Redesigning a nanobody against a Fulvivirga thioredoxin family protein

The starting design was a 122-residue nanobody modelled against a thioredoxin family protein from Fulvivirga, or possibly one domain of it. All structures and binding outcomes here were predicted by computation, and none has been measured.

Target: MKTLKNFSLVFILGLWAHIGCAQDQEEVKWHTNFNEALTEAKAEHKPILISFAGSDWCKPCIKLSKEVFDDSKFKDYAKENLVLMLADFPRLRKNQPDKDQIKANEALAAKYNKAGSFPLVVLIDSDEHVITQTGYQAGGSDNFISFLEKATEK

Starting nanobody: QVQLQESGGGLVQPGGSLTLSCAASGYTDDILTMGWFRQAPGKENEGVAAINLILGRTTYADSVKGRFTISRDNAKDTVYLRMNSLKPEDTAIYYCASARFPEIDFDEFDYWGQGTQVTVSS

A model of the two together, with the target as the first chain:
């Protein structure tokens, strides 16, 4: 009785479910160094979204972060379309960044937040021209993304 | 309660320099502006310099522009007044003051220190 070489390898389909890139969709980089943000924006041909925030005193700034910046729809949009830049101005002693960071944030505000408004979001291109700006907007990430898409369509 | 403690006053010759310090203690979380005032003998109290603690933006009286510099260090809840090119007319008691509004308005300061004497004399 000759044993036939059977091509009957039973593939045990391993449940190698590819866990999706949910981690990438939940993680976006907020720059605190403008020159690094600008270098990335030039390399990727993306505008820079600058957020002027008061993280420990500005209630509308905190609301903007919770309703838009922390939302997965905005994070997905930003990963593909923006370089994110945070200029935070905390009040409390325990939250103060180092002196160089304070000076850098003040210089950025002198250029793009002359009125001293909080929150202020400024969208610039990679040549540092202002595309648009806004304060807090209701309507969550859907409305905020629609605003940004309209500002960048041309 | 907010407490403001001035230091650095003293006697200096005309053309000299001094640096005043004001340390804030107690409930300082709501302080958004700090400044310096002075009262010379026989004169009314006048605003000298003020700083917004959020953005570091400053306002000066015309009489001290170019000679005095206000700065802040929020990590220490302290503001400084560097006074250069001092004149006899700068002789006064200097008071530190604070306000809860970010807009600088010398009429709207809430809390005051005890004052420190600056004397500019030969």
């Amino acid at each position: 009785m000759k044993t036939l070489k059977n091509f009957s390898l039973v593939f045990i389909l391993g449940l190698w479910a590819h866990i999706g890139c949910a981690q990438d969709q939940e993680e976006v980089k907020w720059h605190t160094n403008f020159n690094e943000a600008l270098t990335e924006a030039k390399a990727e041909h993306k505008p820079i979204l600058i957020s002027f925030a008061g993280s420990d005193w500005c209630k509308p700034c905190i609301k903007l972060s919770k309703e838009v910046f922390d939302d997965s729809k905005f994070k997905d949009y930003a990963k593909e379309n923006l370089v994110l830049m945070l200029a935070d101005f905390p009040r409390l002693r325990k939250n103060q960044p180092d002196k160089d960071q304070i000076k850098a944030n003040e210089a950025l505000a002198a250029k793009y937040n002359k009125a001293g408004s909080f929150p202020l979001v400024v969208l610039i291109d990679s040549d540092e021209h202002v595309i648009t700006q806004t304060g807090y907007q209701a309507g969550g990430s859907d409305n905020f993304i629609s605003f940004l898409e309209k500002a960048t369509e041309k | 309660q907010v407490q403001l403690q001035e230091s650095g006053g003293g006697l200096v010759q005309p053309g000299g320099s001094l640096t005043l310090s004001c340390a804030a203690s107690g409930y300082t979380d709501d302080i958004l502006t700090m400044g310096w005032f002075r009262q010379a003998p026989g004169k009314e109290n006048e605003g000298v310099a003020a700083i917004n603690l959020i953005l570091g933006r400053t306002t000066y009286a015309d009489s001290v522009k170019g000679r005095f510099t206000i700065s802040r260090d929020n990590a220490k809840d302290t503001v400084y007044l560097r006074m250069n090119s001092l004149k006899p007319e700068d002789t006064a008691i200097y008071y530190c003051a604070s306000a809860r509004f970010p807009e600088i308005d010398f009429d709207e300061f809430d809390y005051w220190g005890q004052g420190t004497q600056v004397t500019v004399s030969s």

Numbering runs sequentially along each chain, without an antibody scheme. The nanobody sat mostly on target loops. In CDR2, I54 and L55 lay against an aromatic patch formed by the target's W57, F89 and F118, while R57 reached the target backbone at N113 and K114. CDR1 gathered around the target's R91 and L92. The framework also took part, with salt bridges from R72 to the target's E106 and from D77 to its R91 and R93.

Round 1. L55I changed a CDR2 leucine that rested on the target's F89, G116 and F118. When it was introduced into the starting design, predicted binding declined sharply. The variant could not be placed reliably on the target. Isoleucine is as large and hydrophobic as leucine, so its branch next to the backbone probably spoiled the fit.

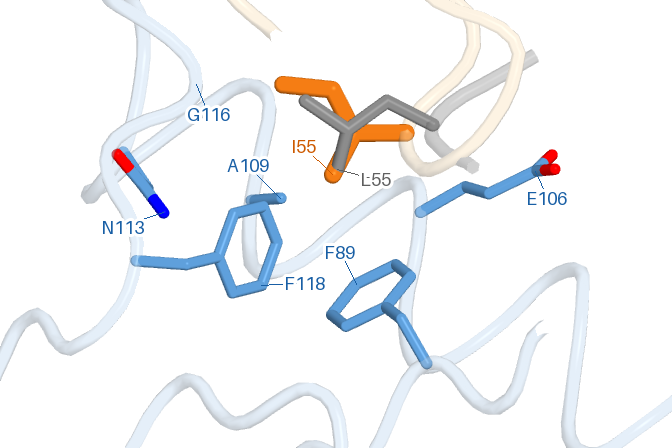
L55I near target F89, G116 and F118, with the old side chain gray, the new one orange and target residues blue. The close-ups each come from a single predicted structure, whose polar contacts are dashed; only those that persist from model to model count as bonds in the text.

Round 2. R57K replaced the CDR2 arginine that hydrogen-bonded to the backbone of target N113 and K114 and lay against K114. With lysine in place, predicted binding fell, and the binding mode became uncertain. The charge was kept, which suggests that arginine's reach and its spread of hydrogen-bond donors mattered too.

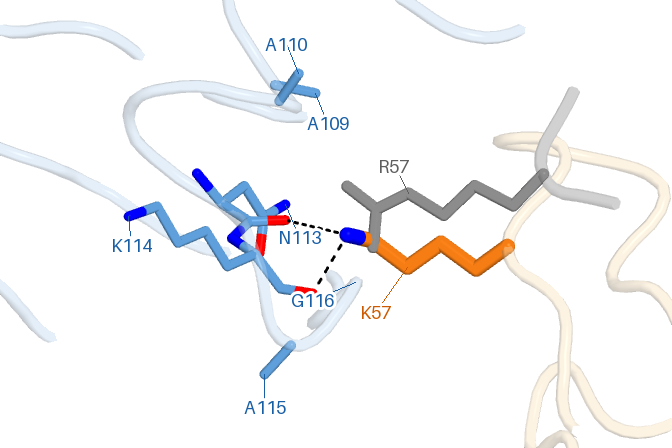
R57K beside target A109, N113 and K114.

Round 3. P102L altered a CDR3 proline that had no consistent contact with the target. Predicted affinity turned out higher, and this variant became the best design so far. The leucine packed against target W57, although the nanobody's R57 stopped packing against K114. The gain plausibly came from covering more of the tryptophan ring.

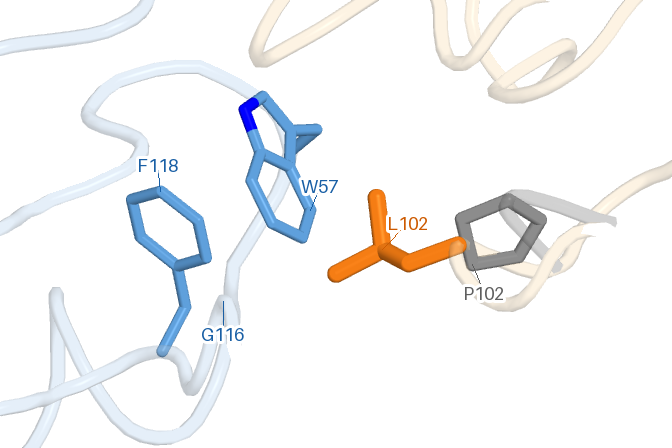
P102L with target W57, G116 and F118.

Round 4. I54H changed the CDR2 isoleucine nestled among the target's W57, F89, R91 and F118. The variant's computed affinity appeared far lower than that of the best design so far, and no dependable complex emerged. A flat, polar ring is probably a poor filler for this largely hydrophobic hollow.

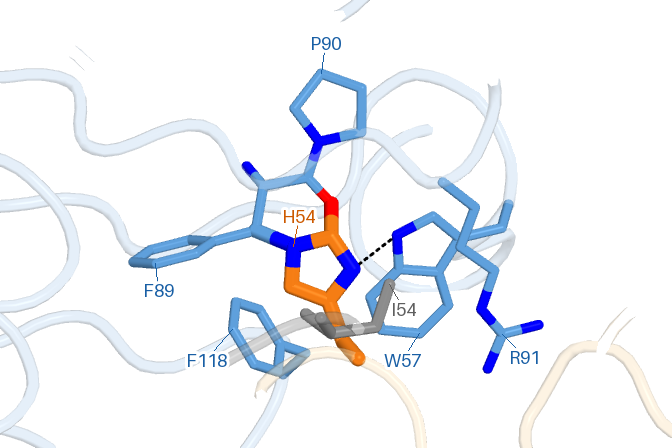
I54H among target W57, F89, R91 and F118.

Round 5. R57L removed an arginine that by now bonded to the target backbone at A109 as well as N113 and K114. When it was introduced, modelled binding declined steeply. Leucine only grazed target K114, A115 and G116, and the nanobody's N74 lost its contact with Q96. A hydrocarbon side chain has nothing to donate to backbone carbonyls, the likely cause.

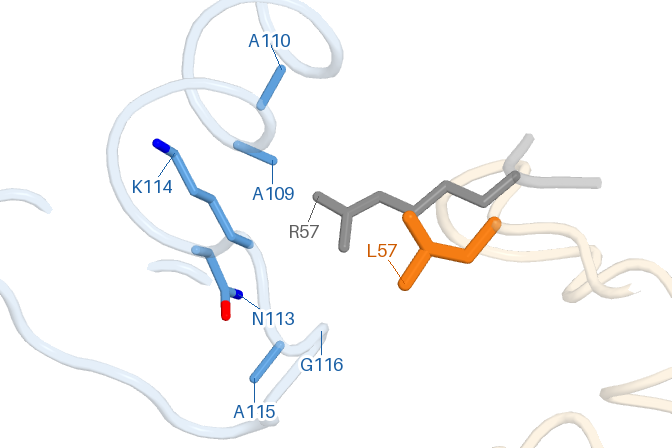
R57L alongside target N113, K114, A115 and G116.

Round 6. G56K added a side chain where a CDR2 glycine just brushed the target's E106. With it in place, predicted binding fell a long way. The lysine did pack against E106 and form a salt bridge, but the nanobody shifted, and its R72 lost E106 while its N74 lost Q96. Making room for a side chain apparently cost more than the new bridge returned.

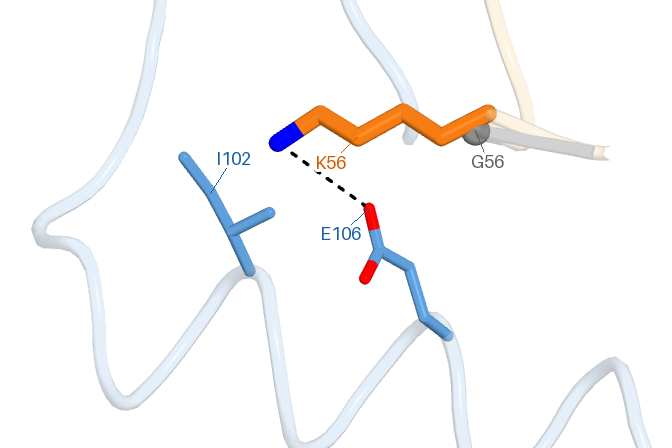
G56K near the target's I102 and E106.

Round 7. L55V shortened the leucine lying on target F89, G116 and F118. Predicted affinity turned out much lower, with no trustworthy placement. Valine shares isoleucine's early branch and is smaller, so it probably could not reach across the patch as leucine did.

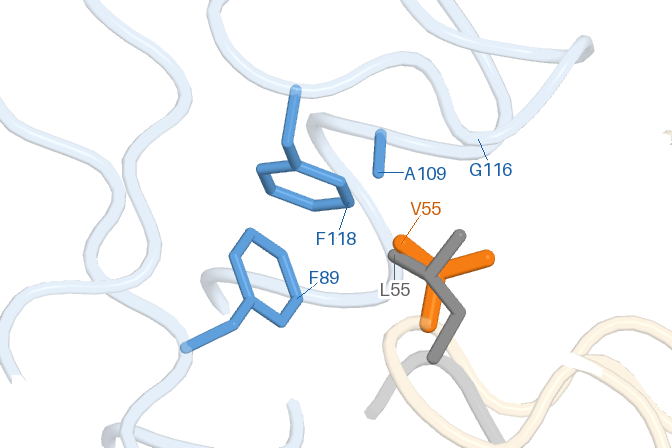
L55V with target F89, G116 and F118.

Round 8. L102G stripped away the CDR3 side chain that touched target W57. Against the best design so far, the variant's modelled affinity seemed far weaker, and its position on the target was unresolved. Glycine offers neither leucine's packing nor proline's rigidity, so a loosened loop may have compounded the lost contact.

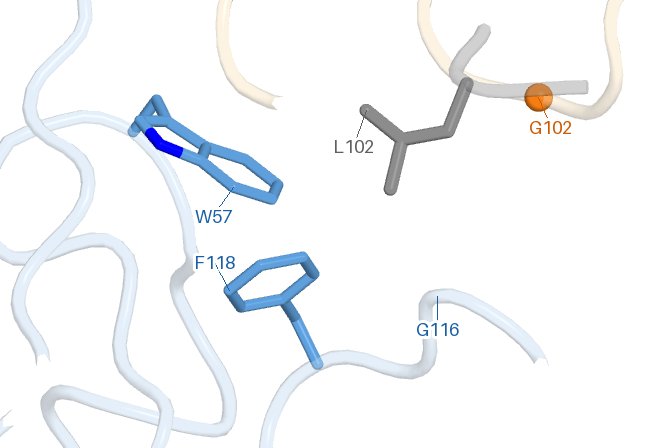
L102G laid onto the earlier design's pose, near target W57, G116 and F118.

Round 9. L53A trimmed a CDR2 leucine that only skimmed the target's R91. When it was introduced, predicted binding declined. Alanine skimmed R91 as well, and the nanobody's R57 even regained its packing against K114. The contacts do not explain the drop, though leucine may help support the loop.

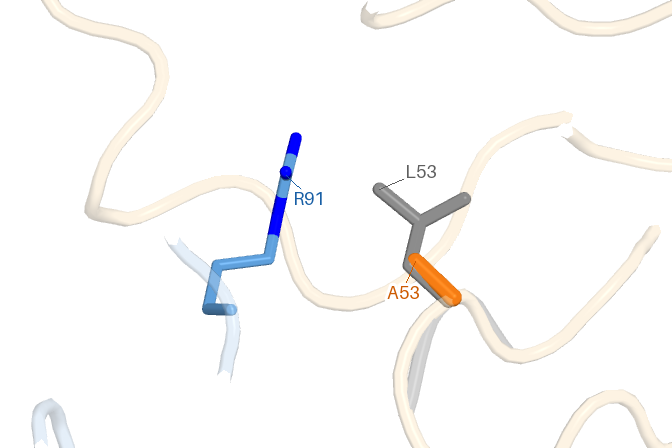
L53A next to target R91.

Round 10. L55I was tried again, now alongside L102, at the leucine contacting target F89, G116 and F118. With it in place, computed binding fell heavily, and the complex was again poorly defined. The added CDR3 contact evidently could not offset what looked like a shape mismatch.

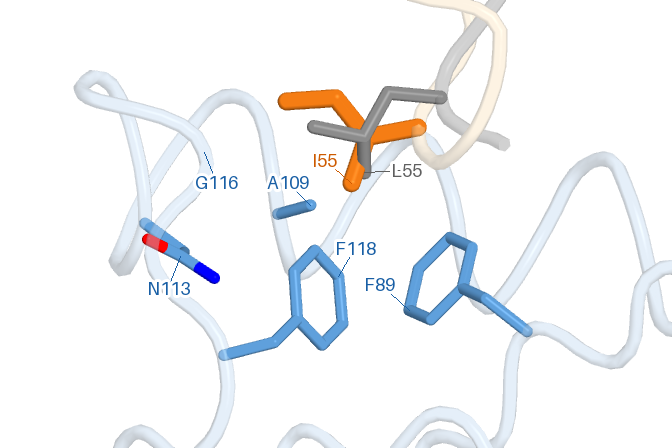
L55I shown with target F89, A109, G116 and F118.

Round 11. R57S put a small polar residue in place of the arginine bonded to the backbone of target A109, N113 and K114. Predicted affinity turned out far lower, and no convincing binding mode remained. Serine can donate a hydrogen bond, but it is presumably too short to span this gap.

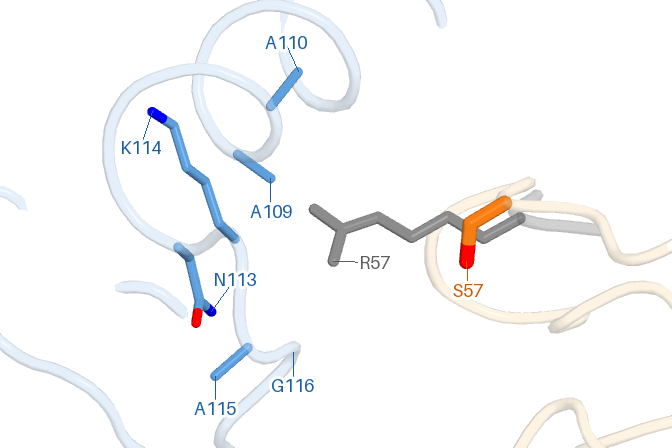
R57S facing target A109, N113 and K114.

Round 12. I31N changed a CDR1 isoleucine that held the target's R91 through a backbone hydrogen bond. The variant's predicted affinity appeared higher, making it the best design so far, with L102 retained. Asparagine kept the backbone bond and added one from its side chain to R91, while the nanobody's T28 lost its backbone bond to that residue. An amide likely suits the arginine's polar tip better than a hydrocarbon does.

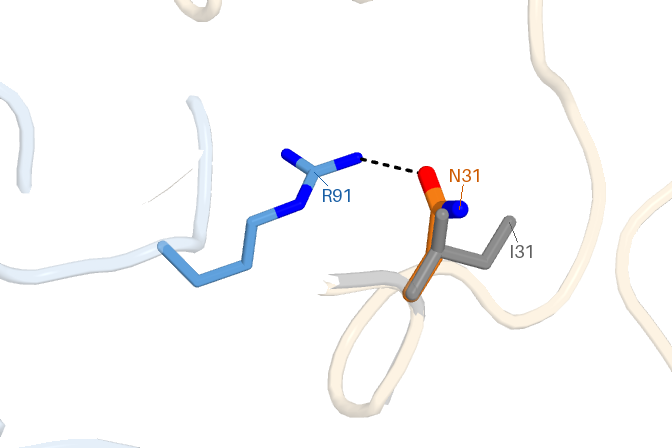
I31N beside target R91.

Round 13. R57Y replaced the arginine that bonded to the target backbone at A109, N113 and K114 and again lay against K114. When it was introduced, predicted binding declined markedly, leaving the placement in doubt. Tyrosine is long but stiff and uncharged, and its hydroxyl probably could not stand in for a guanidinium group.

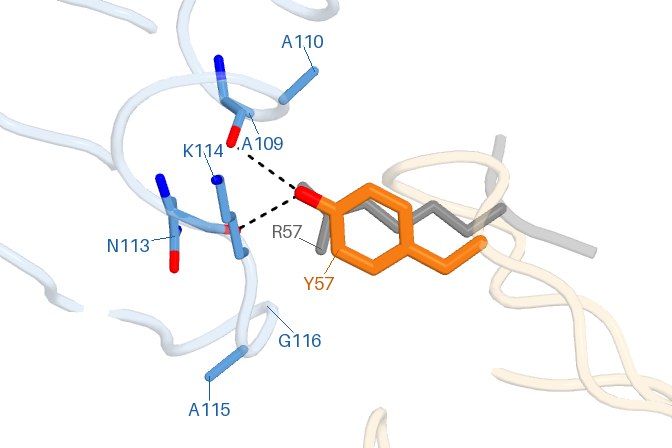
R57Y near target A109, N113, K114 and A115.

Round 14. L55G deleted the side chain covering target F89, G116 and F118. With glycine there, modelled binding fell sharply, and the nanobody found no reliable seat. Together with isoleucine and valine, this suggested that the patch needs both leucine's bulk and its shape.

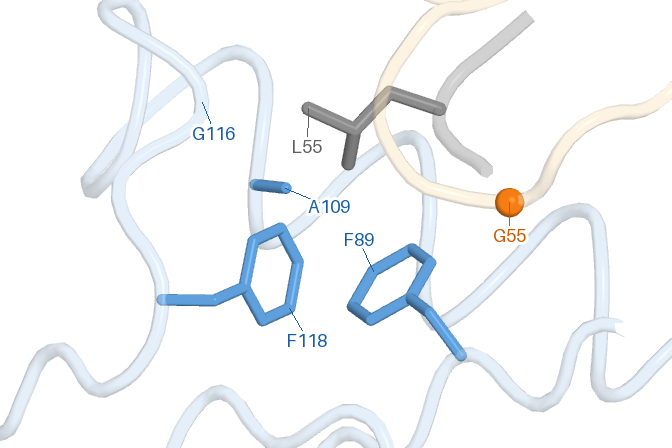
L55G with target F89, G116 and F118.

Round 15. L53I changed a leucine that, in the best design so far, packed against target R91. Predicted affinity turned out lower. Isoleucine still packed there, but the nanobody's N31 lost its side-chain bond to R91. Since alanine had also done worse before N31 was present, leucine may serve more generally to organize this corner of the interface.

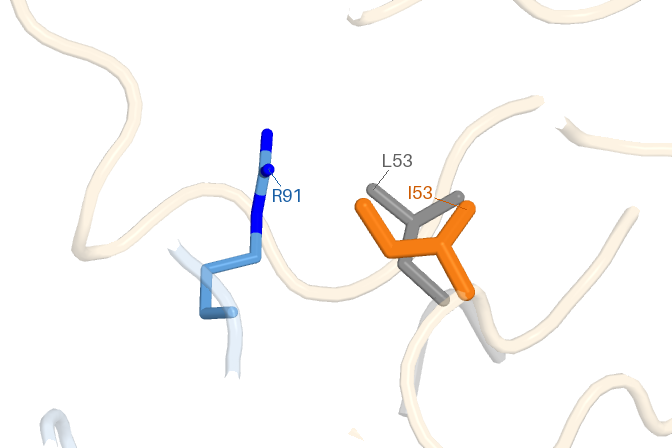
L53I next to target R91.

Round 16. G56L placed a hydrophobic side chain at the glycine that lightly touched target E106. The variant's computed affinity seemed far below that of the best design so far, with no credible complex. Charged and neutral side chains had now both fared badly here, pointing to limited room or a backbone turn that needs glycine.

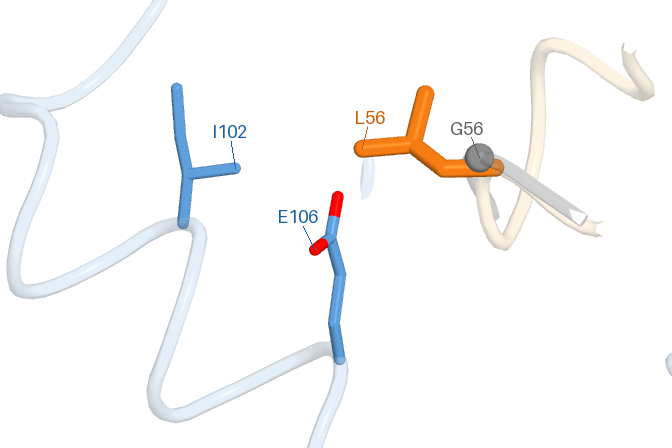
G56L laid onto the earlier design's pose, near the target's I102 and E106.

Round 17. D29K reversed the charge of a CDR1 residue that rested on target L92. When it was introduced, predicted binding improved, and it joined N31 and L102 in the best design so far. Lysine also rested on L92, and the nanobody's A75 gained packing against Q96. Its longer aliphatic stem may suit the leucine, but no new salt bridge appeared, and the contacts explain the gain only in part.

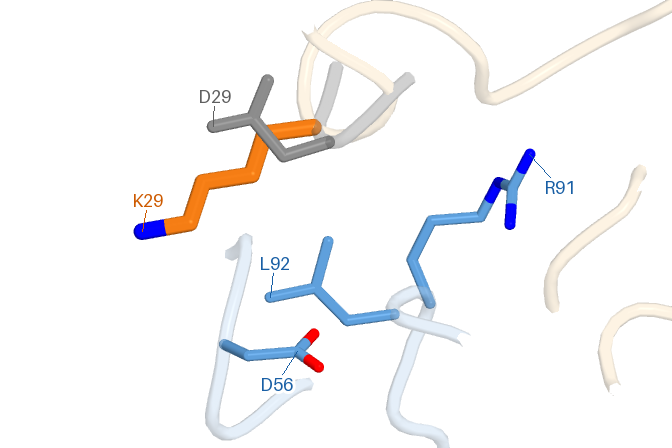
D29K with target D56, R91 and L92.

Round 18. I54K substituted lysine for the isoleucine enclosed by target W57, F89, R91 and F118. With it in place, predicted binding fell steeply, and the model gave no firm placement. As with histidine, polarity probably suited the hollow poorly, and here a positive charge would also sit near R91.

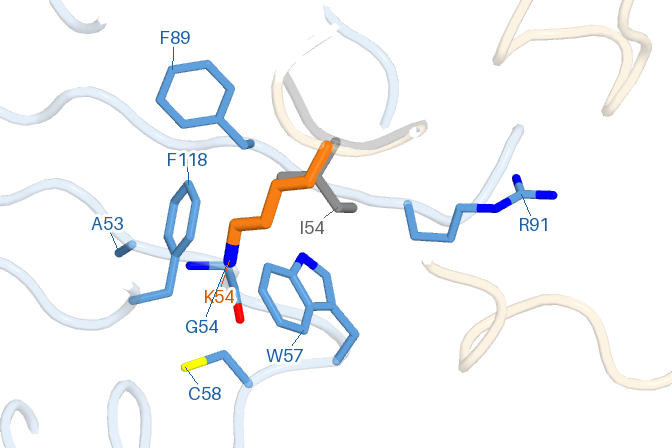
I54K laid onto the earlier design's pose, among target W57, F89, R91 and F118.

The best design overall came from round 17 and carried D29K, I31N and P102L. Its interface was modelled with confidence, and its predicted binding was far better than the starting design's.

Final nanobody: QVQLQESGGGLVQPGGSLTLSCAASGYTKDNLTMGWFRQAPGKENEGVAAINLILGRTTYADSVKGRFTISRDNAKDTVYLRMNSLKPEDTAIYYCASARFLEIDFDEFDYWGQGTQVTVSS

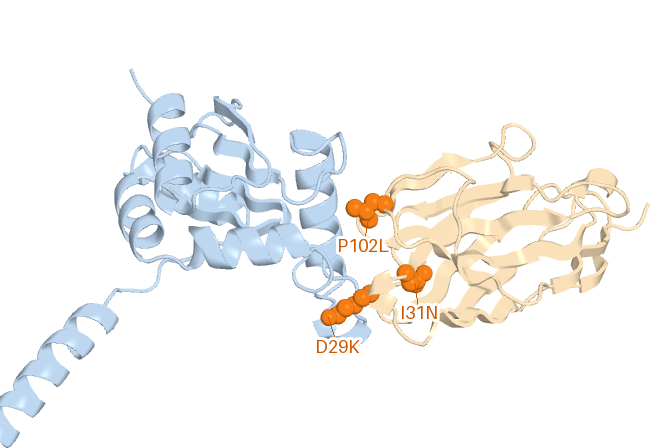
The whole final complex, with the target pale blue, the nanobody pale orange and the side chains that differ from the start as orange spheres.

For this target, the predictions favor a CDR2 that keeps I54 and L55 on the aromatic patch of W57, F89 and F118, glycine at nanobody position 56, and R57 reaching the target backbone at A109, N113 and K114. Around that core, they favor L102 against the target's W57, N31 and L53 at its R91, and K29 against its L92. The framework salt bridges from R72 to target E106 and from D77 to target R91 were present in the final model, although neither residue was itself varied.

On the nanobody, the predictions argue against polar or charged residues at 54, smaller or β-branched residues at 53 and 55, added bulk at 56, replacing arginine at 57, and glycine at 102. Even conservative swaps in CDR2 lowered predicted binding, and the computed gains all came from the neighboring CDR1 and CDR3 loops.